# Shaping a nanobody against TusC

The starting design was a nanobody modelled against TusC, a sulfurtransferase complex subunit from Psychrosphaera. All structures and binding effects described here were predicted by computation, and none was measured experimentally.

Target sequence: MNIKSILIIHTQPAFNDLQGKEALDLSLILGSYEQDVSVVFYKQGVFQTLAHQDPESFSQKDYTSTIKALDIYDIEKVYVHTNSLVKYGLENNERLSNVLPIEHTDFLALKITLITFL

Starting nanobody: QVQLVESGGGLVQPGGSLRLSCVDSRSISRYIVYNWYRQAPGKERELVAALAYQGNTEYADSVKGRFTISRDNAKNTVYLQMRDLKPEDTAVYYCNLLDVRTMERSPWGQGTQVTVSS

In silico complex, binder last:
């Protein structure tokens, strides 16, 4: 079986966004075919990584569902882009425990090396 | 365990050129990113250039158009060709490997000093 190493970049907050759902579906499909999947929450996608959000402002259910779905499918390489967290003032917010910080230079290394989907 | 050896640094006048070399005896892997970093006194180490197996590159904005990263697979050597050098390029330059599947880095070497001064 030929395993590909793939990077999926989540750029949208989870609420009301077909692009966010498409990125999640792609991650889960590739994970279910036992591909080597890495996921990075980037730009506004970092909002999906927060542990506590105002339910009225954002879809907390969609946010929790995304991260929980990745965990259920044993996608363990789940990162949040630290520079994006800083840009939105979120560096001190509590994040879900299965999301690892990734610095910009390591994110760039993933982008230039792996098969990448936005 | 594997330590990369940097060379080719020196003293050069503004506008000059140098080519840095980094020798690595490892087998080439499609998941290895070769990086050049630099660290000026009192500053944090910063990424200068990155090269993936497929030929994709990234450069710091401050060096775009002036620096070129390349690899000679037959010699197991990664190069950083620096042109139009400026005083702000003065730093110790390090090469480093990152395996993007594991996010593990090679140990940092001694580096090679580049000094740009009239």
């Amino acid at each position: 079986m030929n395993i590909k190493s793939i990077l999926i970049i989540h750029t949208q907050p989870a609420f009301n966004d077909l692009q966010g759902k498409e990125a999640l579906d792609l991650s889960l499909i590739l994970g279910s075919y036992e591909q080597d999947v890495s996921v990075v929450f980037y730009k506004q996608g970092v909002f999906q990584t927060l542990a506590h959000q105002d339910p009225e402002s954002f879809s907390q259910k969609d946010y929790t569902s995304t991260i929980k779905a990745l965990d259920i499918y044993d996608i363990e390489k789940v990162y949040v882009h630290t520079n994006s967290l800083v840009k939105y003032g979120l560096e001190n917010n509590e994040r879900l425990s299965n999301v690892l910080p990734i610095e910009h230079t390591d994110f760039l290394a993933l982008k230039i090396t792996l098969i990448t989907f936005l | 365990q594997v330590q990369l050896v940097e060379s080719g640094g020196g003293l050069v006048q503004p506008g000059g050129s140098l080519r840095l070399s980094c020798v690595d005896s490892r087998s080439i892997s499609r998941y290895i990113v070769y990086n050049w970093y630099r660290q000026a006194p009192g500053k944090e180490r910063e990424l200068v250039a990155a090269l993936a197996y497929q030929g994709n590159t990234e450069y710091a904005d401050s060096v775009k158009g002036r620096f070129t990263i390349s690899r000679d697979n037959a010699k197991n050597t990664v190069y950083l060709q620096m042109r139009d050098l400026k005083p702000e390029d003065t730093a110790v330059y390090y090469c480093n490997l990152l395996d993007v599947r594991t996010m593990e880095r090679s140990p940092w070497g001694q580096g090679t000093q580049v000094t740009v001064s009239s």

Residues are numbered sequentially along each chain, without an antibody numbering scheme.

The nanobody's three binding loops, CDR1 to CDR3, gathered around the target helix spanning Thr105 to Thr113. Binder Val33, Ala52, Glu58, Val100 and Met103 covered its largely nonpolar surface, while framework Leu47 rested on target Thr105. Binder Gln54, Asn56 and Arg101 supplied hydrogen bonds, and Arg105 formed a salt bridge with target Asp106.

## Design 1: E58Q

With E58Q in CDR2, the nanobody was predicted to bind far worse than the starting design, which remained the incumbent. Binder Glu58 had lain against target Leu108 and Ile112. Glutamine has a similar shape without the charge, but the mutant could not be placed reliably on the target, so its contacts offered no explanation.

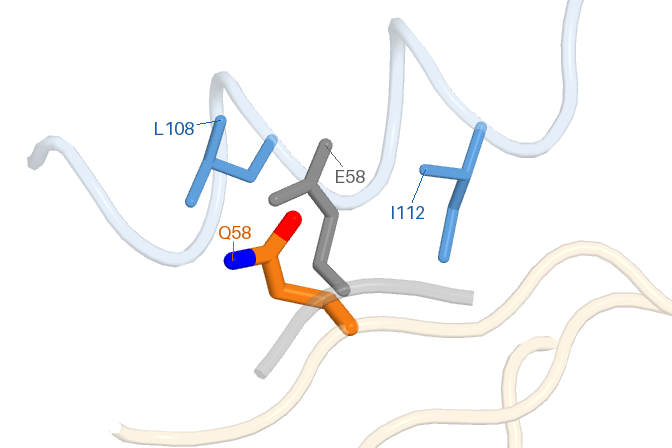
E58Q beside target Leu108 and Ile112, with the old side chain gray, the new one orange and target residues blue. Dashes in these pictures mark polar contacts in a single prediction; the text goes by what most predictions agree on, which may be fewer bonds.

## Design 2: A50M

A50M in CDR2 outperformed the incumbent in silico and was carried forward. Binder Ala50 had only grazed target Ile112, whereas methionine reached target Thr105, Leu108, Ala109 and Ile112. Its long, flexible side chain probably filled unused space and buried more nonpolar surface.

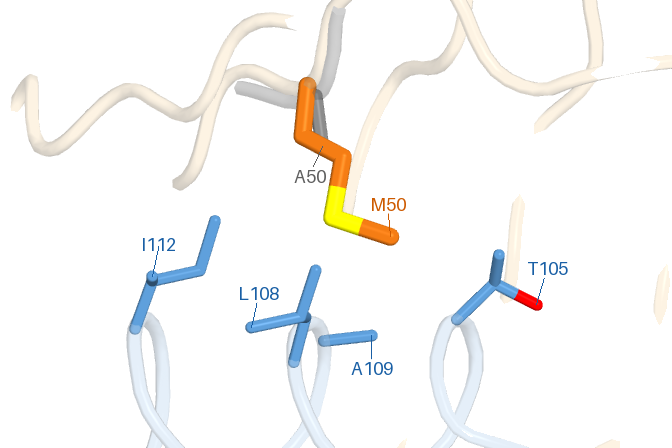
A50M with target Thr105, Leu108, Ala109 and Ile112.

## Design 3: V33A

The CDR1 mutation V33A left predicted binding about the same and was not kept. Valine had nestled against target Ala109 and Thr113, which alanine scarcely reached, and binder Met50 lost contact with target Thr105. These contacts apparently contributed little on balance.

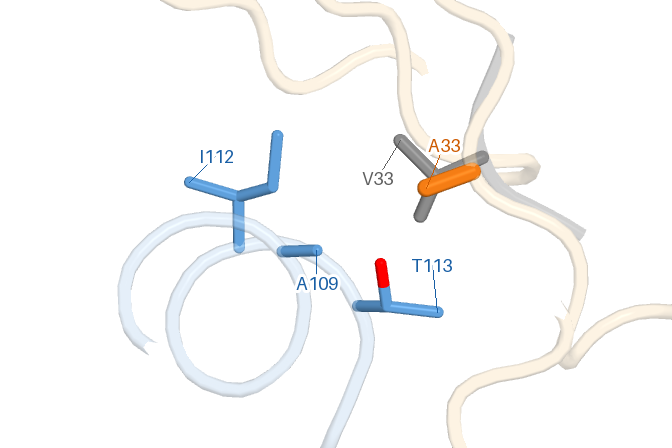
V33A with target Ala109, Ile112 and Thr113.

## Design 4: M103H

M103H in CDR3 underperformed the incumbent in silico. Histidine exchanged methionine's packing against target Asp106 and Leu110 for a hydrogen bond to target Tyr79. Binder Val33, Val100 and Arg101 also lost their respective contacts with target Thr113, Leu114 and Lys77. The new bond seemingly could not repay these scattered losses.

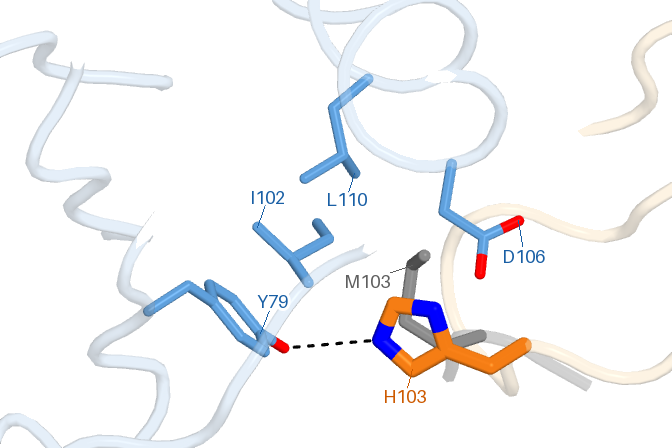
M103H with target Tyr79, Ile102, Asp106 and Leu110.

## Design 5: Y31D and V33G

Combining Y31D and V33G in CDR1 made predicted binding much worse. Binder Tyr31 had leaned on target Ser5 and Leu114, but aspartate only brushed Ser5. Glycine gave up valine's hold on target Ala109 and Thr113. Lost packing, added charge or a looser loop could each have contributed, and the two mutations' effects could not be separated.

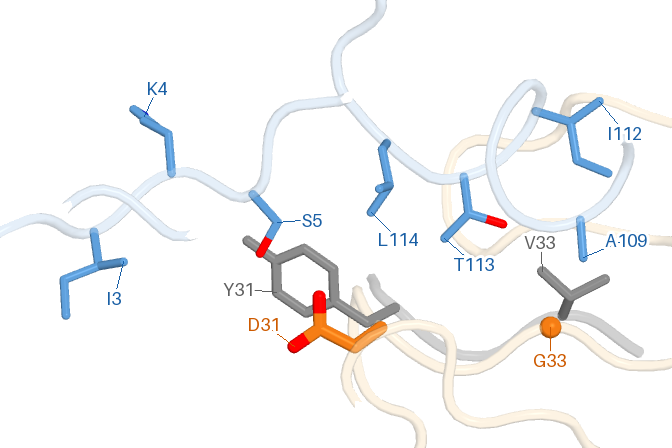
Y31D and V33G near target Ser5, Ala109, Thr113 and Leu114.

## Design 6: R105K

The design carrying R105K in CDR3 was predicted to bind better and became the incumbent. Lysine preserved arginine's salt bridge with target Asp106, while binder Met50 lost contact with target Thr105. Lysine's more compact charged group may have suited the site, but the contacts alone did not explain the gain.

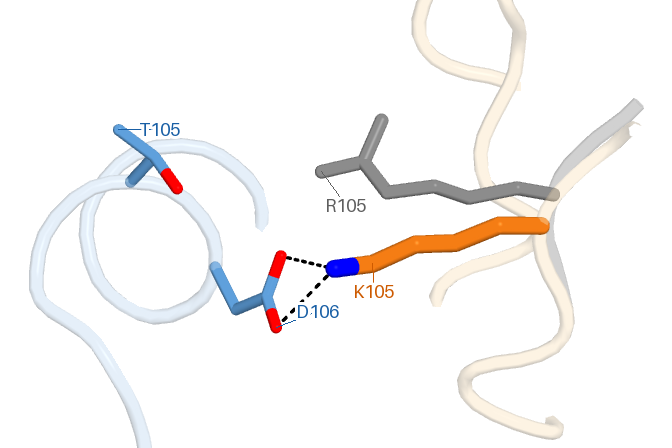
R105K with target Thr105 and Asp106.

## Design 7: Y31E and V33I

Together, Y31E and V33I underperformed the incumbent by a wide margin in silico. Glutamate found no lasting contact to replace tyrosine's packing on target Ser5 and Leu114. Isoleucine kept target Ala109 but met Ile112 in place of Thr113. Either the lost ring or the extra bulk against the helix might have been responsible.

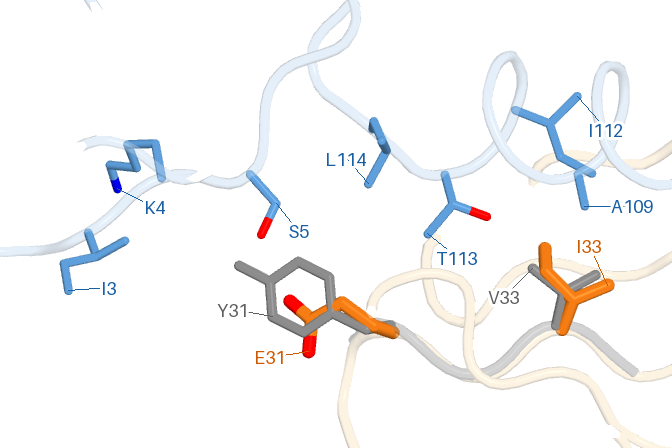
Y31E and V33I near target Ser5, Ala109, Ile112, Thr113 and Leu114.

## Design 8: Y53P and R101Y

Predicted binding improved with Y53P in CDR2 and R101Y in CDR3, and both were retained. Binder Tyr53 had made no consistent contact, whereas proline settled against target Thr113. Binder Tyr101 added packing on target Asp36 and kept the backbone hydrogen bond to target Lys77, a bond that requires no particular side chain.

Elsewhere, binder Arg30 gained a hydrogen bond to the backbone of target Ile3. Binder Tyr31 and Val100 stopped packing on target Leu114, and Tyr31 now met target Ser5 through a hydrogen bond instead of packing. Proline may have stiffened its loop while the new tyrosine widened the interface, but neither could be credited alone.

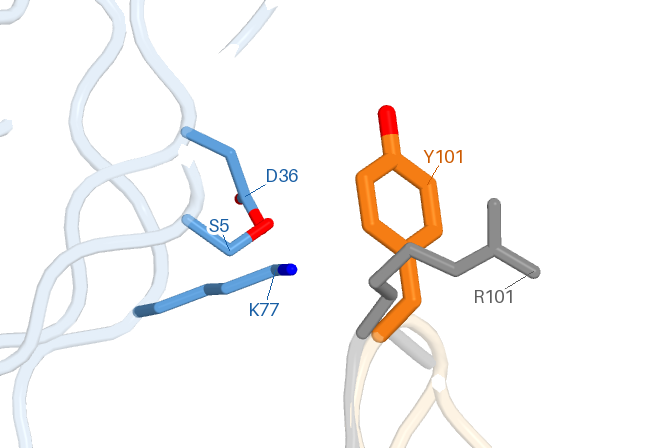
R101Y with target Ser5, Asp36 and Lys77.

## Design 9: A52S and E58R

The CDR2 pair A52S and E58R was predicted to bind far worse than the incumbent. Binder Ala52 and Glu58 had both touched target Ile112, with Glu58 also covering Leu108. The nanobody now shifted, so that its Arg58 formed salt bridges with target Glu34 and Asp74 and its Ser52 skimmed target Ser32. Binder Arg30 lost its bond to target Ile3, and binder Met103 left target Asp106. The new salt bridges apparently did not compensate for the disrupted fit.

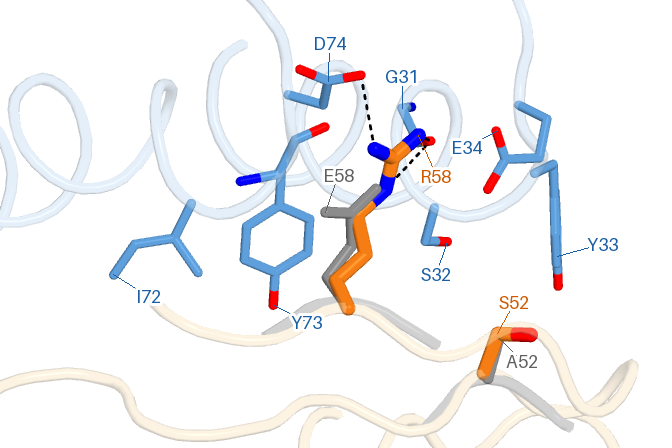
A52S and E58R near target Ser32, Glu34 and Asp74, with the old binder superimposed on the new pose.

## Design 10: M50Y

M50Y severely underperformed the incumbent in silico. Binder Met50 had fitted against target Leu108, Ala109 and Ile112, but no dependable binding arrangement emerged with tyrosine. A broad, rigid ring may have been unable to occupy a space that methionine could bend into.

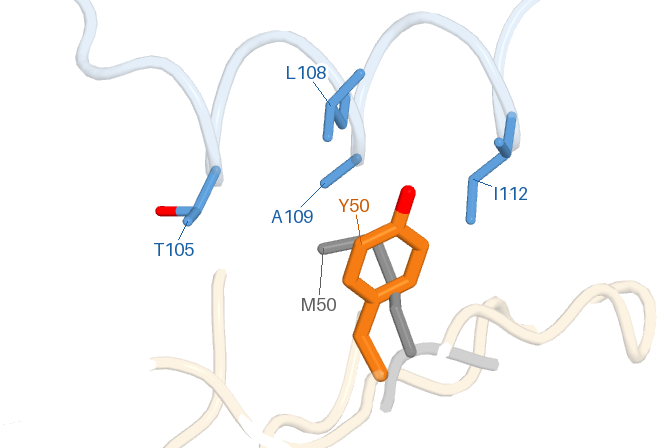
M50Y with target Thr105, Leu108, Ala109 and Ile112.

## Design 11: V33I

On its own, V33I made predicted binding far worse. Isoleucine retained valine's contacts with target Ala109 and Thr113 and added Ile112, so lost contact was not the explanation. Since alanine had been tolerated earlier, the likeliest reading was an upper limit on size. The same mutation could also have accounted for much of the decline in design 7.

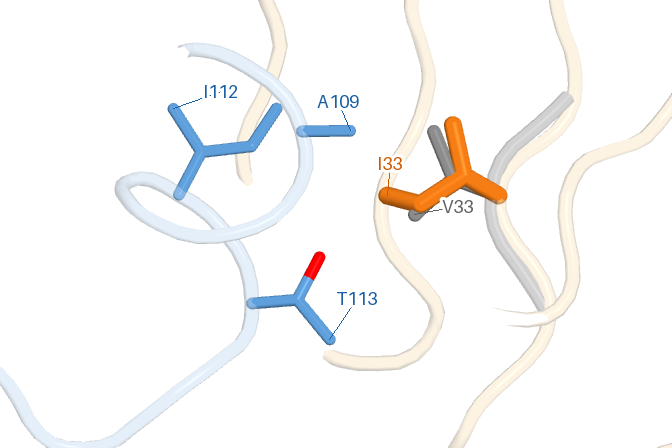
V33I with target Ala109, Ile112 and Thr113.

## Design 12: Y31V

The Y31V design underperformed the incumbent in silico. Valine made no persistent contact in place of tyrosine's hydrogen bond to target Ser5. Binder Arg30 also lost its bond to target Ile3, although binder Val100 regained target Leu114. A short, branched side chain probably could not reach this edge of the site.

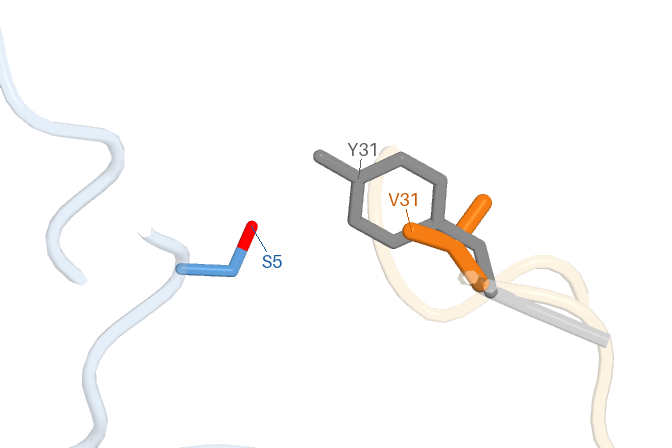
Y31V with target Ser5.

## Design 13: Y31L and Q54P

With Y31L in CDR1 and Q54P in CDR2, the nanobody was predicted to bind worse. Leucine lost the hydrogen bond to target Ser5 and made only glancing contacts. Binder Gln54 had packed against target Thr113 and hydrogen-bonded to its backbone, while proline, which cannot donate a hydrogen bond, did neither. Either mutation could have caused the decline.

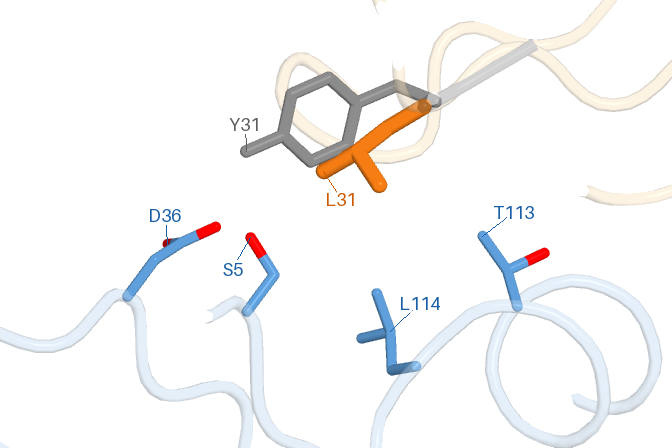
Y31L with target Ser5, Asp36, Thr113 and Leu114.

## Design 14: V100N

V100N in CDR3 greatly underperformed the incumbent in silico. Valine had covered target Ala109, Leu110 and Thr113. Asparagine still touched the latter two and added hydrogen bonds to target Thr113 and the Ala109 backbone. Stripping water from an amide in such a nonpolar patch plausibly cost more than those bonds returned.

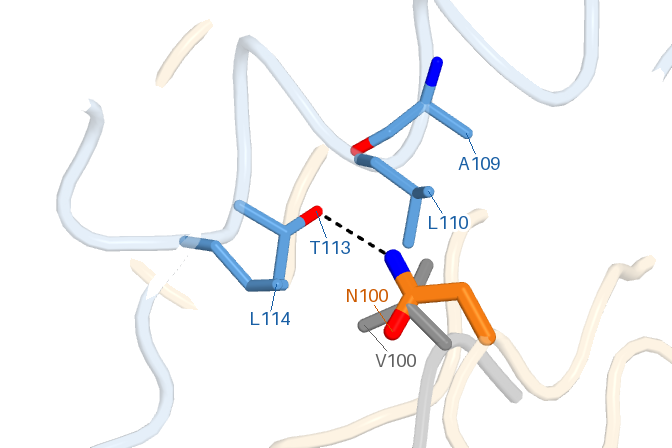
V100N with target Ala109, Leu110, Thr113 and Leu114.

## Design 15: M50A

The reversion M50A was predicted to bind worse than the incumbent. Methionine's packing against target Leu108, Ala109 and Ile112 shrank to a faint touch on Ile112. Binder Asn56 gained packing on that target residue, while binder Glu58 lost it. As in design 2, filling this space with methionine appeared to help.

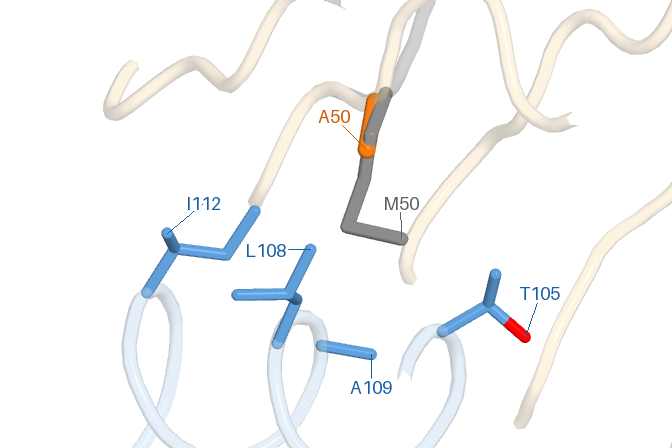
M50A with target Thr105, Leu108, Ala109 and Ile112.

## Design 16: Y31F

Y31F roughly matched the incumbent in silico and was not adopted. Phenylalanine packed against target Ser5, to which tyrosine had hydrogen-bonded. Set beside the valine result, this suggested that the aromatic ring mattered more than its hydroxyl.

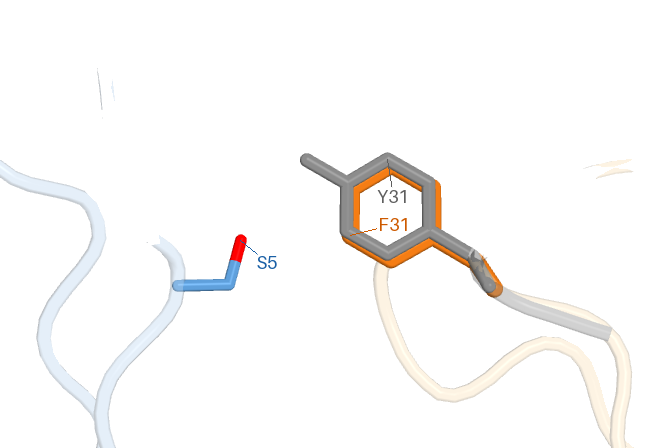
Y31F with target Ser5.

## The final design: A50M, Y53P, R101Y and R105K

Design 8 was the best overall, and its four accumulated mutations gave far better predicted binding than the start, with a confidently modelled interface.

Final nanobody: QVQLVESGGGLVQPGGSLRLSCVDSRSISRYIVYNWYRQAPGKERELVAMLAPQGNTEYADSVKGRFTISRDNAKNTVYLQMRDLKPEDTAVYYCNLLDVYTMEKSPWGQGTQVTVSS

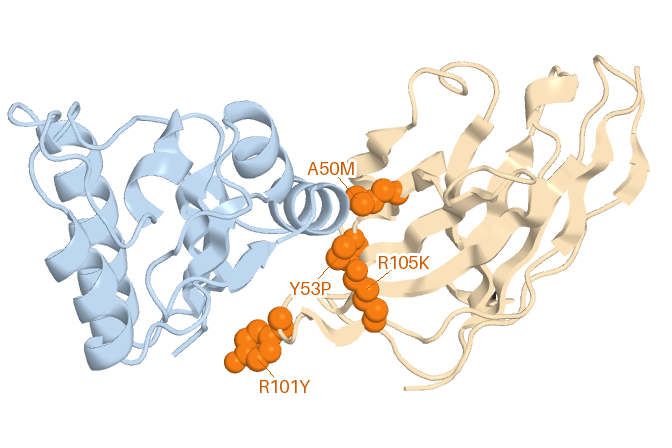
The final complex, with the target pale blue, the binder pale orange and the side chains changed by A50M, Y53P, R101Y and R105K as orange spheres.

## What TusC wants from a binder

The predictions favored closely fitted, mostly nonpolar packing on target Leu108, Ala109, Leu110, Ile112 and Thr113. On the binder, this meant flexible methionines at positions 50 and 103, valine at 100 and a small side chain, valine or alanine, at 33.

Around that core, they favored a binder with an aromatic ring at 31, glutamate at 58 and lysine at 105 facing target Asp106. Binder Pro53 and Tyr101 were supported only as a pair. Binder Gln54 and Asn56 kept their hydrogen bonds to the target backbone, though neither was tested alone.

The changes to avoid, by these predictions, were extra bulk at binder position 33, tyrosine or alanine at 50, polar replacements at 100 or 103, and loss of the negative charge at 58. Added hydrogen bonds and salt bridges were no assurance of better predicted binding, which seemed to depend more on matching the size and polarity of each side chain to the helix.